# Fitting a nanobody to a bacterial DUF2797 protein

A tryptophan on a helix is the landmark of this site on our target, a bacterial DUF2797 domain-containing protein. The surface also includes lysines, arginines, polar loops and a hydrophobic patch. Every structure and binding change here comes from computational prediction, not from experiment.

Target: MIQGTLNKMKVEQGEKIQYSLYLNDQLINMNERIGSSFTMELTGAIFCLKCNSRTKTSFNQGFCYKCFLSAPECSQCIIKPELCEAHLGKGRDPQWEQDHHNQPHYVYLAASDAVKVGVTRDTQVPTRWIDQGASSAIIFAETPNRYEAGKIEVALKSFFTDKTNWRNMLKNQVDDSIDLISEKWNLETQLPREITDFITDDEEVHTFNYPVLSYPGQVNSISLEKVIRFTKVLVGIKGQYLIFEDGSVINLRKYGGYQVIIG

Starting nanobody: QLQLQESGPGLVKPSETLSLTCTVSGGSVDSDEAYWGWIRQPPGKGLEWIGHIDFDENAQYNPSLENRVTISVDTSKNQFSLKLSSVTAADTAVYYCARFEYDDDILSHRGQGTLVTVSS

Here is the predicted structure of the unmutated complex.
């Protein structure tokens, strides 16, 4: 049995996606555990991933309240809702976006049971797509900062309703009719020039092969705070989910900072 | 398009429990990319985060309120709720339900707000 503090799993691309579970600084190979019985138990302790202080609550998937308040990339929108509303089209704050996100960004399309549009820092792919359990993804645009990427995202959302469903993703209900290259170029023809100047010529469709022995027909999420301890046969890993033989699943991304015992 | 609508009594007596429900349409509370939560604005003051919950009922609360607040989610009704116990006049505010995204912690949607007055 091994004890430590959770973080989201480390993902590495390969023939199949390779997953390692963090327990503090220790990495546990999770692919080797697929097909075997897996136990996880809460100790009742939670630790901040930033300052390592004990806390009653894991704010923003791993922080104590003090660090949550002081981590602008993690807390500003929750604490200062007027900034989030400005960003989301209710009186945008372009200067705030420039001041906080002045780094290269990608606007992307990702496919699973449906297509969604997203924005991420250029250094966050392909991890961002893998964490979402995407079957495939394509880069739509590259911008010098998040402000320009956000403008493109808002424009693209007028053509998409995000119909993606995590339960369908975990059942492997992929829409094979999705053609991301065709989606990209069709959208280009419908957008104004100040946006299309950022669209890349990149037609590379990234695909992801998750280590899942069998996908469940029905999905039931485990709430670790209610269950405290479980033992189940691990049959796969997709996104940041462990998938068990009985159709139960757990999203490890939600439990950053929780101290657990693994067996 | 995803929309949030608050409902509940606009008047609550001191020492009683304030209870509000948020109904979600055009989207699902059963989302692994969102938290569902409550913010409030007292008269003449700024916005205050109350707390939020995910579809698995993992809740987080403002420490100044945590002993009096409970947020619940009902995925079958596509709703989430707020209960704030032992209210006083200081709890008079416009209450908003809201959706927050996991990635970046961005407030993505907010309801129109409902005024709750604590008064005898």
């Amino acid at each position: 049995m091994i004890q430590g503090t959770l973080n989201k799993m480390k993902v590495e691309q390969g023939e199949k996606i390779q997953y390692s579970l963090y327990l503090n600084d220790q990495l546990i190979n999770m692919n080797e555990r697929i097909g075997s019985s897996f136990t996880m138990e809460l100790t009742g302790a939670i630790f901040c991933l930033k300052c390592n202080s004990r806390t009653k609550t894991s704010f923003n998937q791993g922080f104590c309240y003090k660090c949550f308040l002081s981590a602008p990339e993690c807390s500003q929108c929750i604490i200062k809702p007027e900034l989030c509303e400005a960003h989301l089209g209710k009186g945008r704050d372009p200067q705030w976006e420039q001041d906080h996100h002045n780094q290269p960004h990608y606007v992307y399309l990702a496919a699973s049971d449906a297509v969604k549009v997203g924005v991420t820092r250029d250094t966050q792919v392909p991890t961002r797509w893998i964490d979402q359990g995407a079957s495939s993804a394509i880069i739509f645009a590259e911008t010098p900062n998040r402000y320009e990427a956000g403008k493109i995202e808002v424009a693209l959302k007028s053509f998409f309703t995000d119909k993606t469903n995590w339960r369908n993703m975990l059942k492997n209900q992929v829409d094979d009719s999705i053609d991301l290259i065709s989606e990209k170029w069709n959208l280009e023809t419908q957008l104004p020039r100040e946006i299309t100047d950022f669209i890349t010529d990149d037609e590379e469709v990234h695909t992801f092969n998750y280590p899942v022995l069998s996908y469940p027909g029905q999905v039931n999420s485990i709430s670790l705070e209610k269950v405290i301890r479980f033992t189940k046969v691990l049959v796969g890993i997709k996104g940041q989910y462990l998938i068990f033989e009985d159709g139960s699943v757990i999203n490890l991304r939600k439990y950053g900072g929780y101290q657990v015992i693994i067996g | 398009q995803l929309q949030l609508q608050e409902s509940g009594p606009g008047l609550v007596k001191p020492s009683e429990t304030l209870s509000l429900t948020c109904t979600v349409s055009g989207g699902s509370v059963d989302s692994d990319e969102a938290y569902w939560g409550w913010i409030r604005q007292p008269p003449g003051k700024g916005l205050e985060w109350i707390g939020h919950i995910d579809f698995d009922e993992n809740a987080q609360y403002n420490p100044s309120l945590e002993n009096r607040v409970t947020i619940s989610v009902d995925t079958s009704k596509n709703q989430f709720s707020l209960k704030l116990s032992s209210v006083t006049a200081a709890d008079t505010a416009v209450y908003y339900c809201a959706r927050f995204e996991y990635d970046d912690d961005i407030l993505s949607h907010r309801g129109q707000g409902t005024l709750v007055t604590v008064s005898s």

Residues are numbered sequentially along each chain, not by an antibody scheme. Each design is built from and compared with the best so far, called the parent.

## CDR1 and CDR2 against the basic residues

Q: Is swapping the binder's Asp30 to Lys, Asp56 to Gly and Glu57 to Ala beneficial, detrimental or neutral?

A: Strongly detrimental, by prediction. In the parent, these acids form salt bridges with the target's Arg167, Lys254 and Lys226, respectively. The variant cannot be placed reliably on the target, so its contacts are unknown. Removing the acids and adding a positive charge plausibly spoils the charge match.

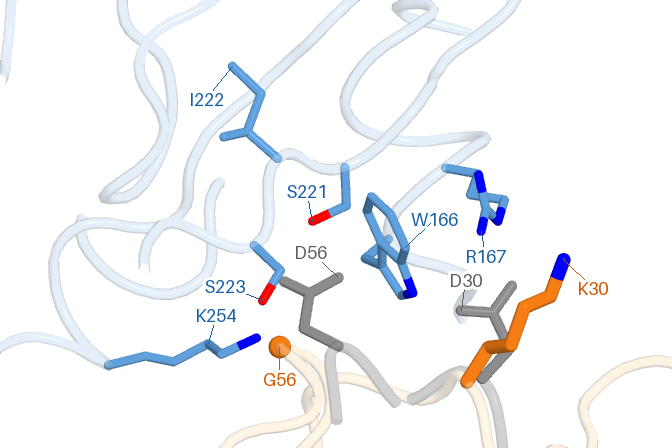
Asp56 to Gly and Asp30 to Lys, overlaid on the parent's pose, with old side chains gray, new ones orange and target residues, including Trp166, Arg167 and Lys254, blue. Only one of the repeated predictions is pictured each time, with dashes for its possible hydrogen bonds; only those that persist from model to model count as bonds in the text.

Q: Should Phe55 to Tyr, in CDR2, count as a downgrade?

A: No, it is predicted to be a lateral move, and the parent stays. Either ring rests against the target's Trp166. The new hydroxyl hydrogen-bonds to target Tyr241, but binder Asp30 loses a backbone hydrogen bond to Trp166, perhaps cancelling the gain.

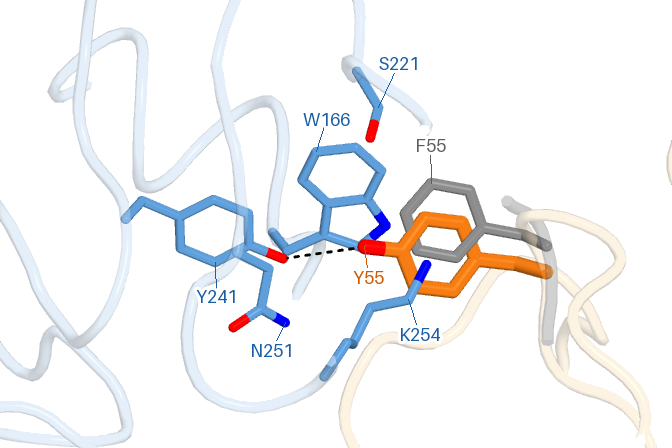
Phe55 to Tyr, with target Trp166, Ser221 and Tyr241.

## Around the target's Gln61 and Trp166

Q: Does Tyr102 to Gln, in CDR3, damage binding?

A: It doesn't; predicted binding is stable, and the swap is not kept. The tyrosine only grazes the target's Gln61 and Lys254, while glutamine hydrogen-bonds to Gln61. Such a bond may add little because water is an equally willing partner.

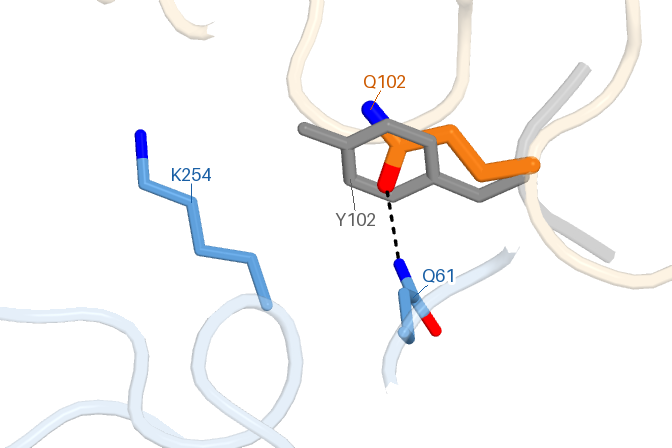
Tyr102 to Gln, with target Gln61 and Lys254.

Q: Should we expect Asp32 to Met, in CDR1, to boost binding?

A: No, expect a decline. Aspartate lies against the target's Trp166 and hydrogen-bonds to Tyr241. Methionine touches target Gln132, Trp166 and Met169 but drops that bond. The binder also shifts, and its Asp54 and Glu57 lose their salt bridges, suggesting that the short, polar residue helps set the pose.

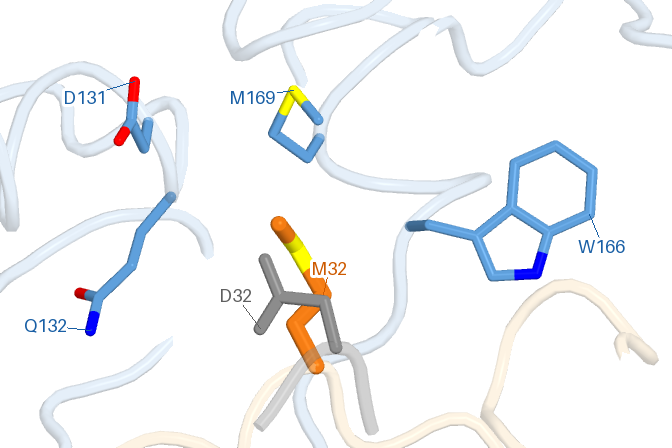
Asp32 to Met, with the parent overlaid on the new pose by target Gln132, Trp166 and Met169.

## Facing the target's Lys254 and Asn60

Q: Which label fits Asn58 to Glu, in CDR2: beneficial, detrimental or neutral?

A: Beneficial, as computed, and this design becomes the parent. Asparagine hardly reaches the target. The longer glutamate forms a salt bridge with the target's Lys254 and hydrogen-bonds to its Ser223 and Tyr255. Those gains apparently outweigh repulsion from target Glu225 nearby.

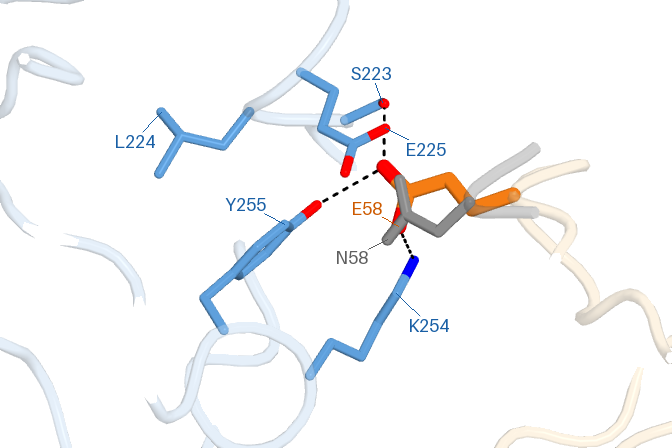
Asn58 to Glu, with target Ser223, Glu225, Lys254 and Tyr255.

Q: Is Asp105 to Phe, in CDR3, a downgrade from the parent?

A: No, it is a predicted upgrade, carried forward alongside Glu58. Aspartate hydrogen-bonds to the target's Asn60, whereas the ring lies against both Asn60 and Phe63. Binder His52 picks up a hydrogen bond to Asn60, so the design may gain packing while keeping that polar residue satisfied.

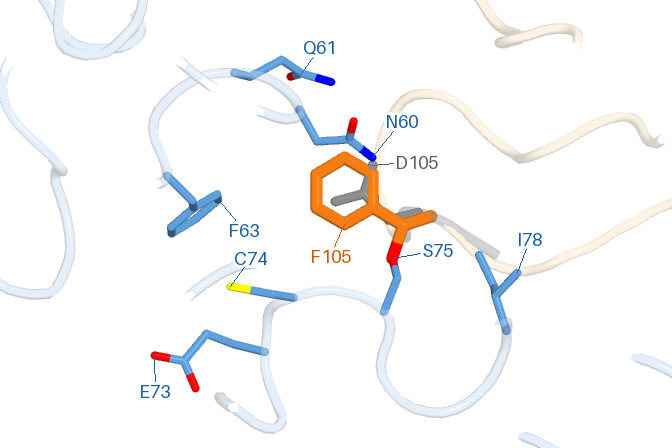
Asp105 to Phe, with target Asn60, Phe63 and Ile78.

## Across the three binder loops

Q: Do Asp30 to Leu, Asp56 to Ser and Ile106 to Ala together damage binding?

A: They do; modelled binding suffers. Leu30 gives up the links to the target's Trp166 and Arg167, Ser56 gives up those to its Ser221 and Lys254, and the pose moves. Binder Ile106 has little contact to lose, so the missing acids are the likelier cause, though no swap is isolated.

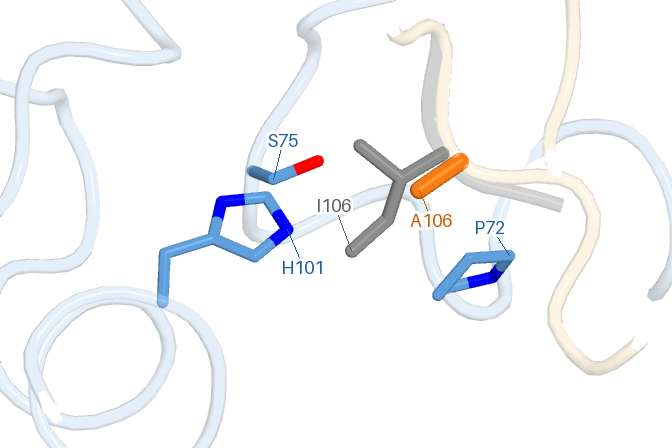
Ile106 to Ala, with the parent overlaid on the new pose by target Pro72, Ser75 and His101.

Q: Is a boost likely from Asp30 to Trp, Glu58 to Asn and Asp103 to Trp?

A: No, a decline is predicted. Each swap removes ionic pairing with the target: position 30 with Arg167, 58 with Lys254, and 103 with Arg128 and Arg253. Trp103 still touches both of its arginines and reaches target Asp131 and Gln132, but bulk seems a poor substitute for charge in this combination.

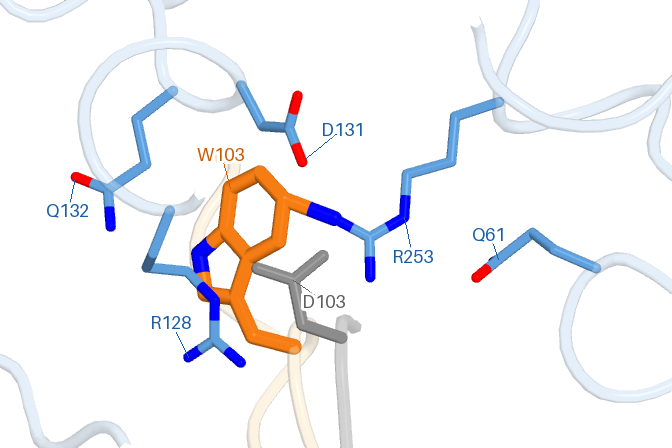
Asp103 to Trp, with target Arg128, Asp131, Gln132 and Arg253.

## CDR1 and the patch around the target's Ile78

Q: Is the binder swap Tyr35 to Phe beneficial, detrimental or neutral?

A: The prediction is detrimental. Tyrosine sits against the target's Asn60 and hydrogen-bonds to Gln61, while phenylalanine merely brushes Gln61. Binder His52 and Gln60 also lose their hydrogen bonds to Asn60. Only a hydroxyl is removed, so it probably supports a small polar network.

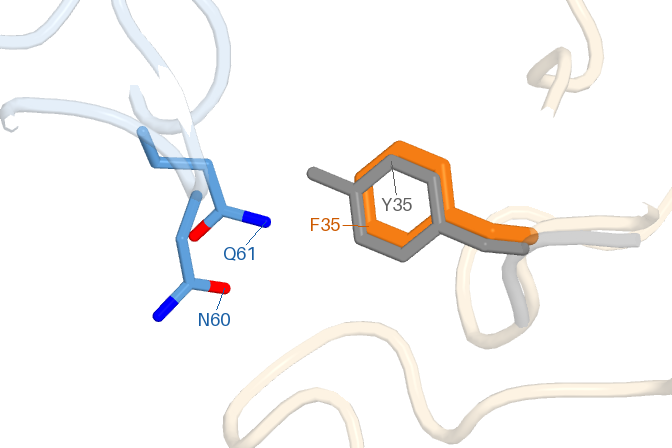
Tyr35 to Phe, with target Asn60 and Gln61.

Q: Does combining Asp32 to Leu, Tyr102 to Pro and Leu107 to Phe give a downgrade?

A: Yes, a large one is predicted. Leu32 loses the target's Trp166 and Tyr241. Proline, which has no backbone NH and restricts loop shape, loses the backbone hydrogen bond that Tyr102 makes to target Gln61 in this parent. Phe107 reaches target Cys77 and Cys84 as well as Ile78, but the whole pose shifts, and the blame cannot be divided.

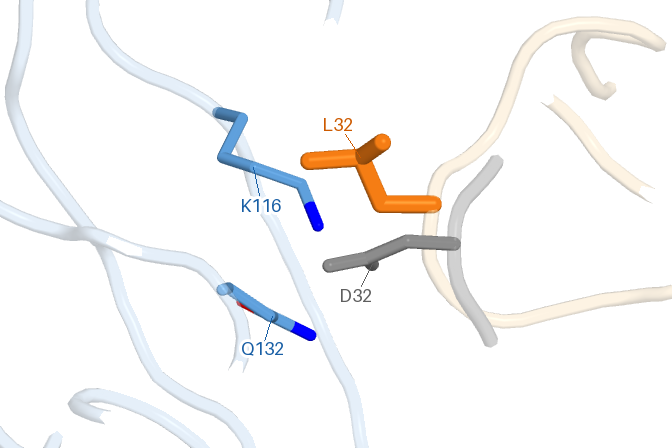
Asp32 to Leu, with the parent overlaid on the new pose by target Lys116 and Gln132.

Q: Is binding damaged by Asp32 to Trp, Glu58 to Gln and Gln60 to Ser?

A: It is; predicted binding suffers badly. Trp32 touches the target's Trp166 but makes no bond to Tyr241. Neutral Gln58 meets target Lys254 without a salt bridge, and Ser60 loses glutamine's hydrogen bonds to the target backbone. These polar losses likely add up.

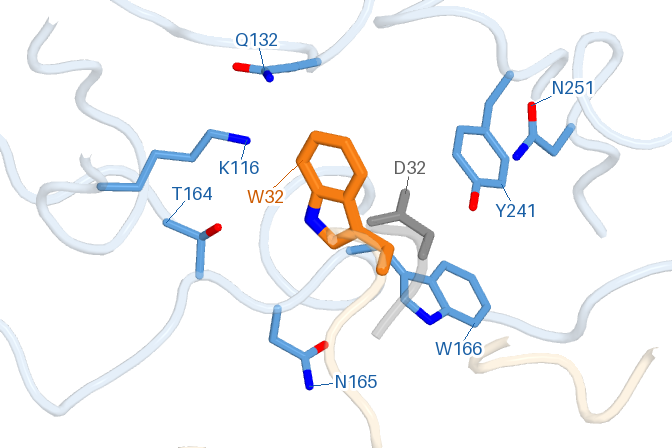
Asp32 to Trp, with target Gln132, Trp166 and Tyr241.

Q: Should we expect Leu107 to Ile, in CDR3, to boost binding?

A: No, expect no real change, and the parent stays. Isoleucine only skims the target's Ile78, where leucine sits closer, so snug packing here seems dispensable. Binder Tyr35 also loses its bond to target Gln61, a hint that this bond alone may not explain the Phe35 result.

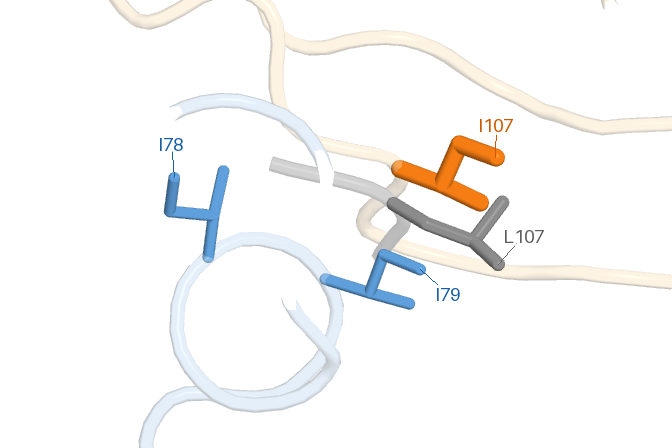
Leu107 to Ile, with target Ile78 and Ile79.

Q: Taken together, are Asp32 to Ile, Tyr35 to Asn and Leu107 to Met beneficial, detrimental or neutral?

A: Detrimental, by a wide predicted margin. Ile32 trades the target's Trp166 and Tyr241 for Gln132, and Asn35 finds no lasting partner. Met107 moves from target Ile78 to Cys77 and Cys84. The earlier single swaps make positions 32 and 35 the main suspects.

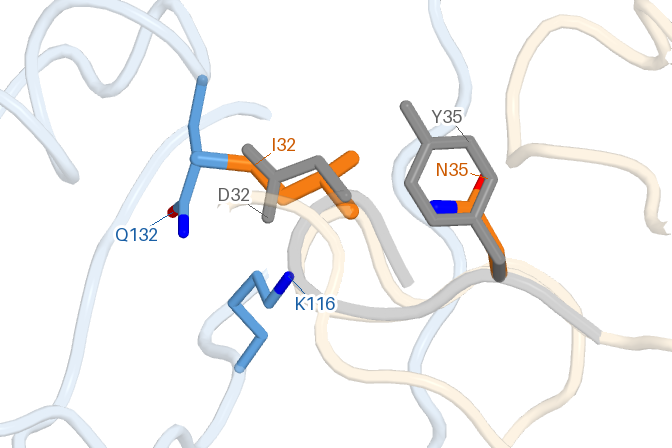
Asp32 to Ile and Tyr35 to Asn, with the parent overlaid on the new pose by target Lys116 and Gln132.

## Rings beside the target's Arg253 and Lys254

Q: Should Glu57 to Asp, Gln60 to Ala and Tyr102 to Phe count as a downgrade?

A: No, they make a predicted upgrade, and all three join the parent. Phe102 keeps the backbone bond to the target's Gln61 and extends its packing to Lys254. Ala60 still touches target Phe59 but gives up hydrogen bonds, while Asp57 scarcely reaches target Lys226. Binder Phe55 also settles against Lys254, so closer packing there may help, though no single swap can take the credit.

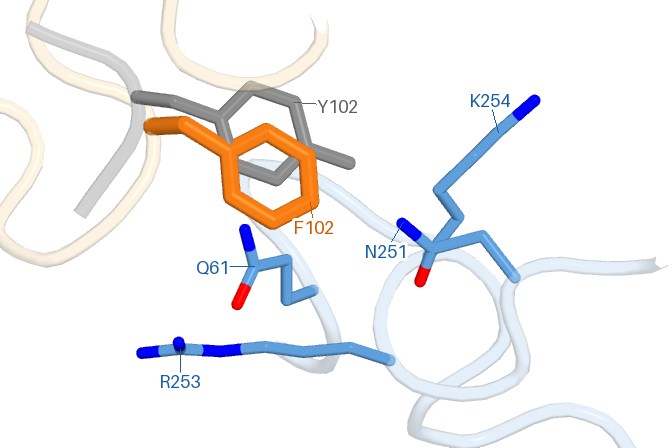
Tyr102 to Phe, with target Gln61, Arg253 and Lys254.

Q: Is Phe55 to Tyr likely to boost binding in this parent?

A: No, expect about the same, and Phe55 stays. Tyrosine keeps contact with the target's Trp166 and Lys254 and adds hydrogen bonds to its Tyr241 and Asn251. Meanwhile, binder Asp103 loses a backbone bond to target Arg253. As before, gains and losses may balance.

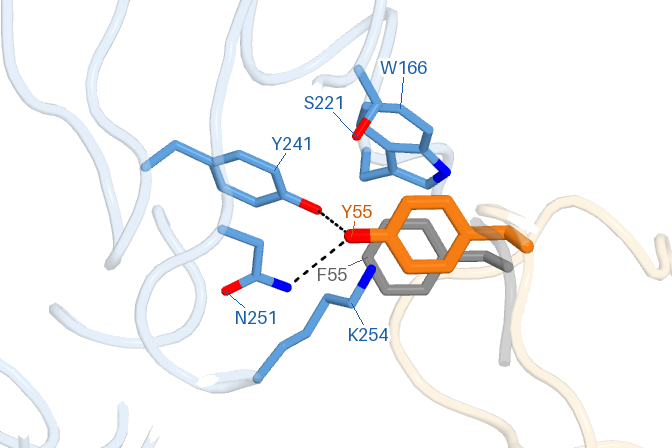
Phe55 to Tyr, with target Trp166, Tyr241, Asn251 and Lys254.

## The whole interface

The best design carries Glu57 to Asp, Asn58 to Glu, Gln60 to Ala, Tyr102 to Phe and Asp105 to Phe. It is predicted to bind far better than the starting nanobody, with a confidently modelled interface.

Best design: QLQLQESGPGLVKPSETLSLTCTVSGGSVDSDEAYWGWIRQPPGKGLEWIGHIDFDDEAAYNPSLENRVTISVDTSKNQFSLKLSSVTAADTAVYYCARFEFDDFILSHRGQGTLVTVSS

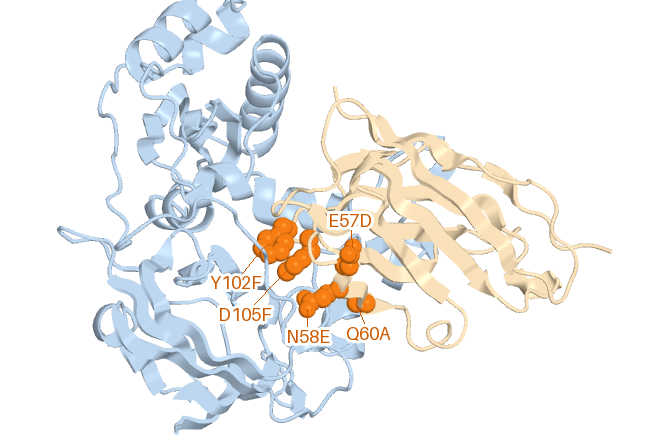
The final complex, with the target pale blue, the binder pale orange and side chains that differ from the start as orange spheres.

The predictions favor acids facing this target's basic residues. Glu58, reaching target Lys254, is the clearest case. Grouped swaps also point to keeping binder Asp30 by target Arg167, Asp56 by Lys254, and Asp103 by Arg128 and Arg253. In CDR1, they favor the short, polar Asp32 beside target Trp166 and Tyr241, and the hydroxyl of Tyr35 by target Gln61.

Phenylalanine is favored at binder position 105, against target Asn60, and fits at 102, although its separate contribution is unknown. Position 55 accepts Phe or Tyr, and 107 accepts Leu or Ile. The predictions argue against hydrophobic replacements at 32, removing the hydroxyl at 35, and stripping several salt bridges at once.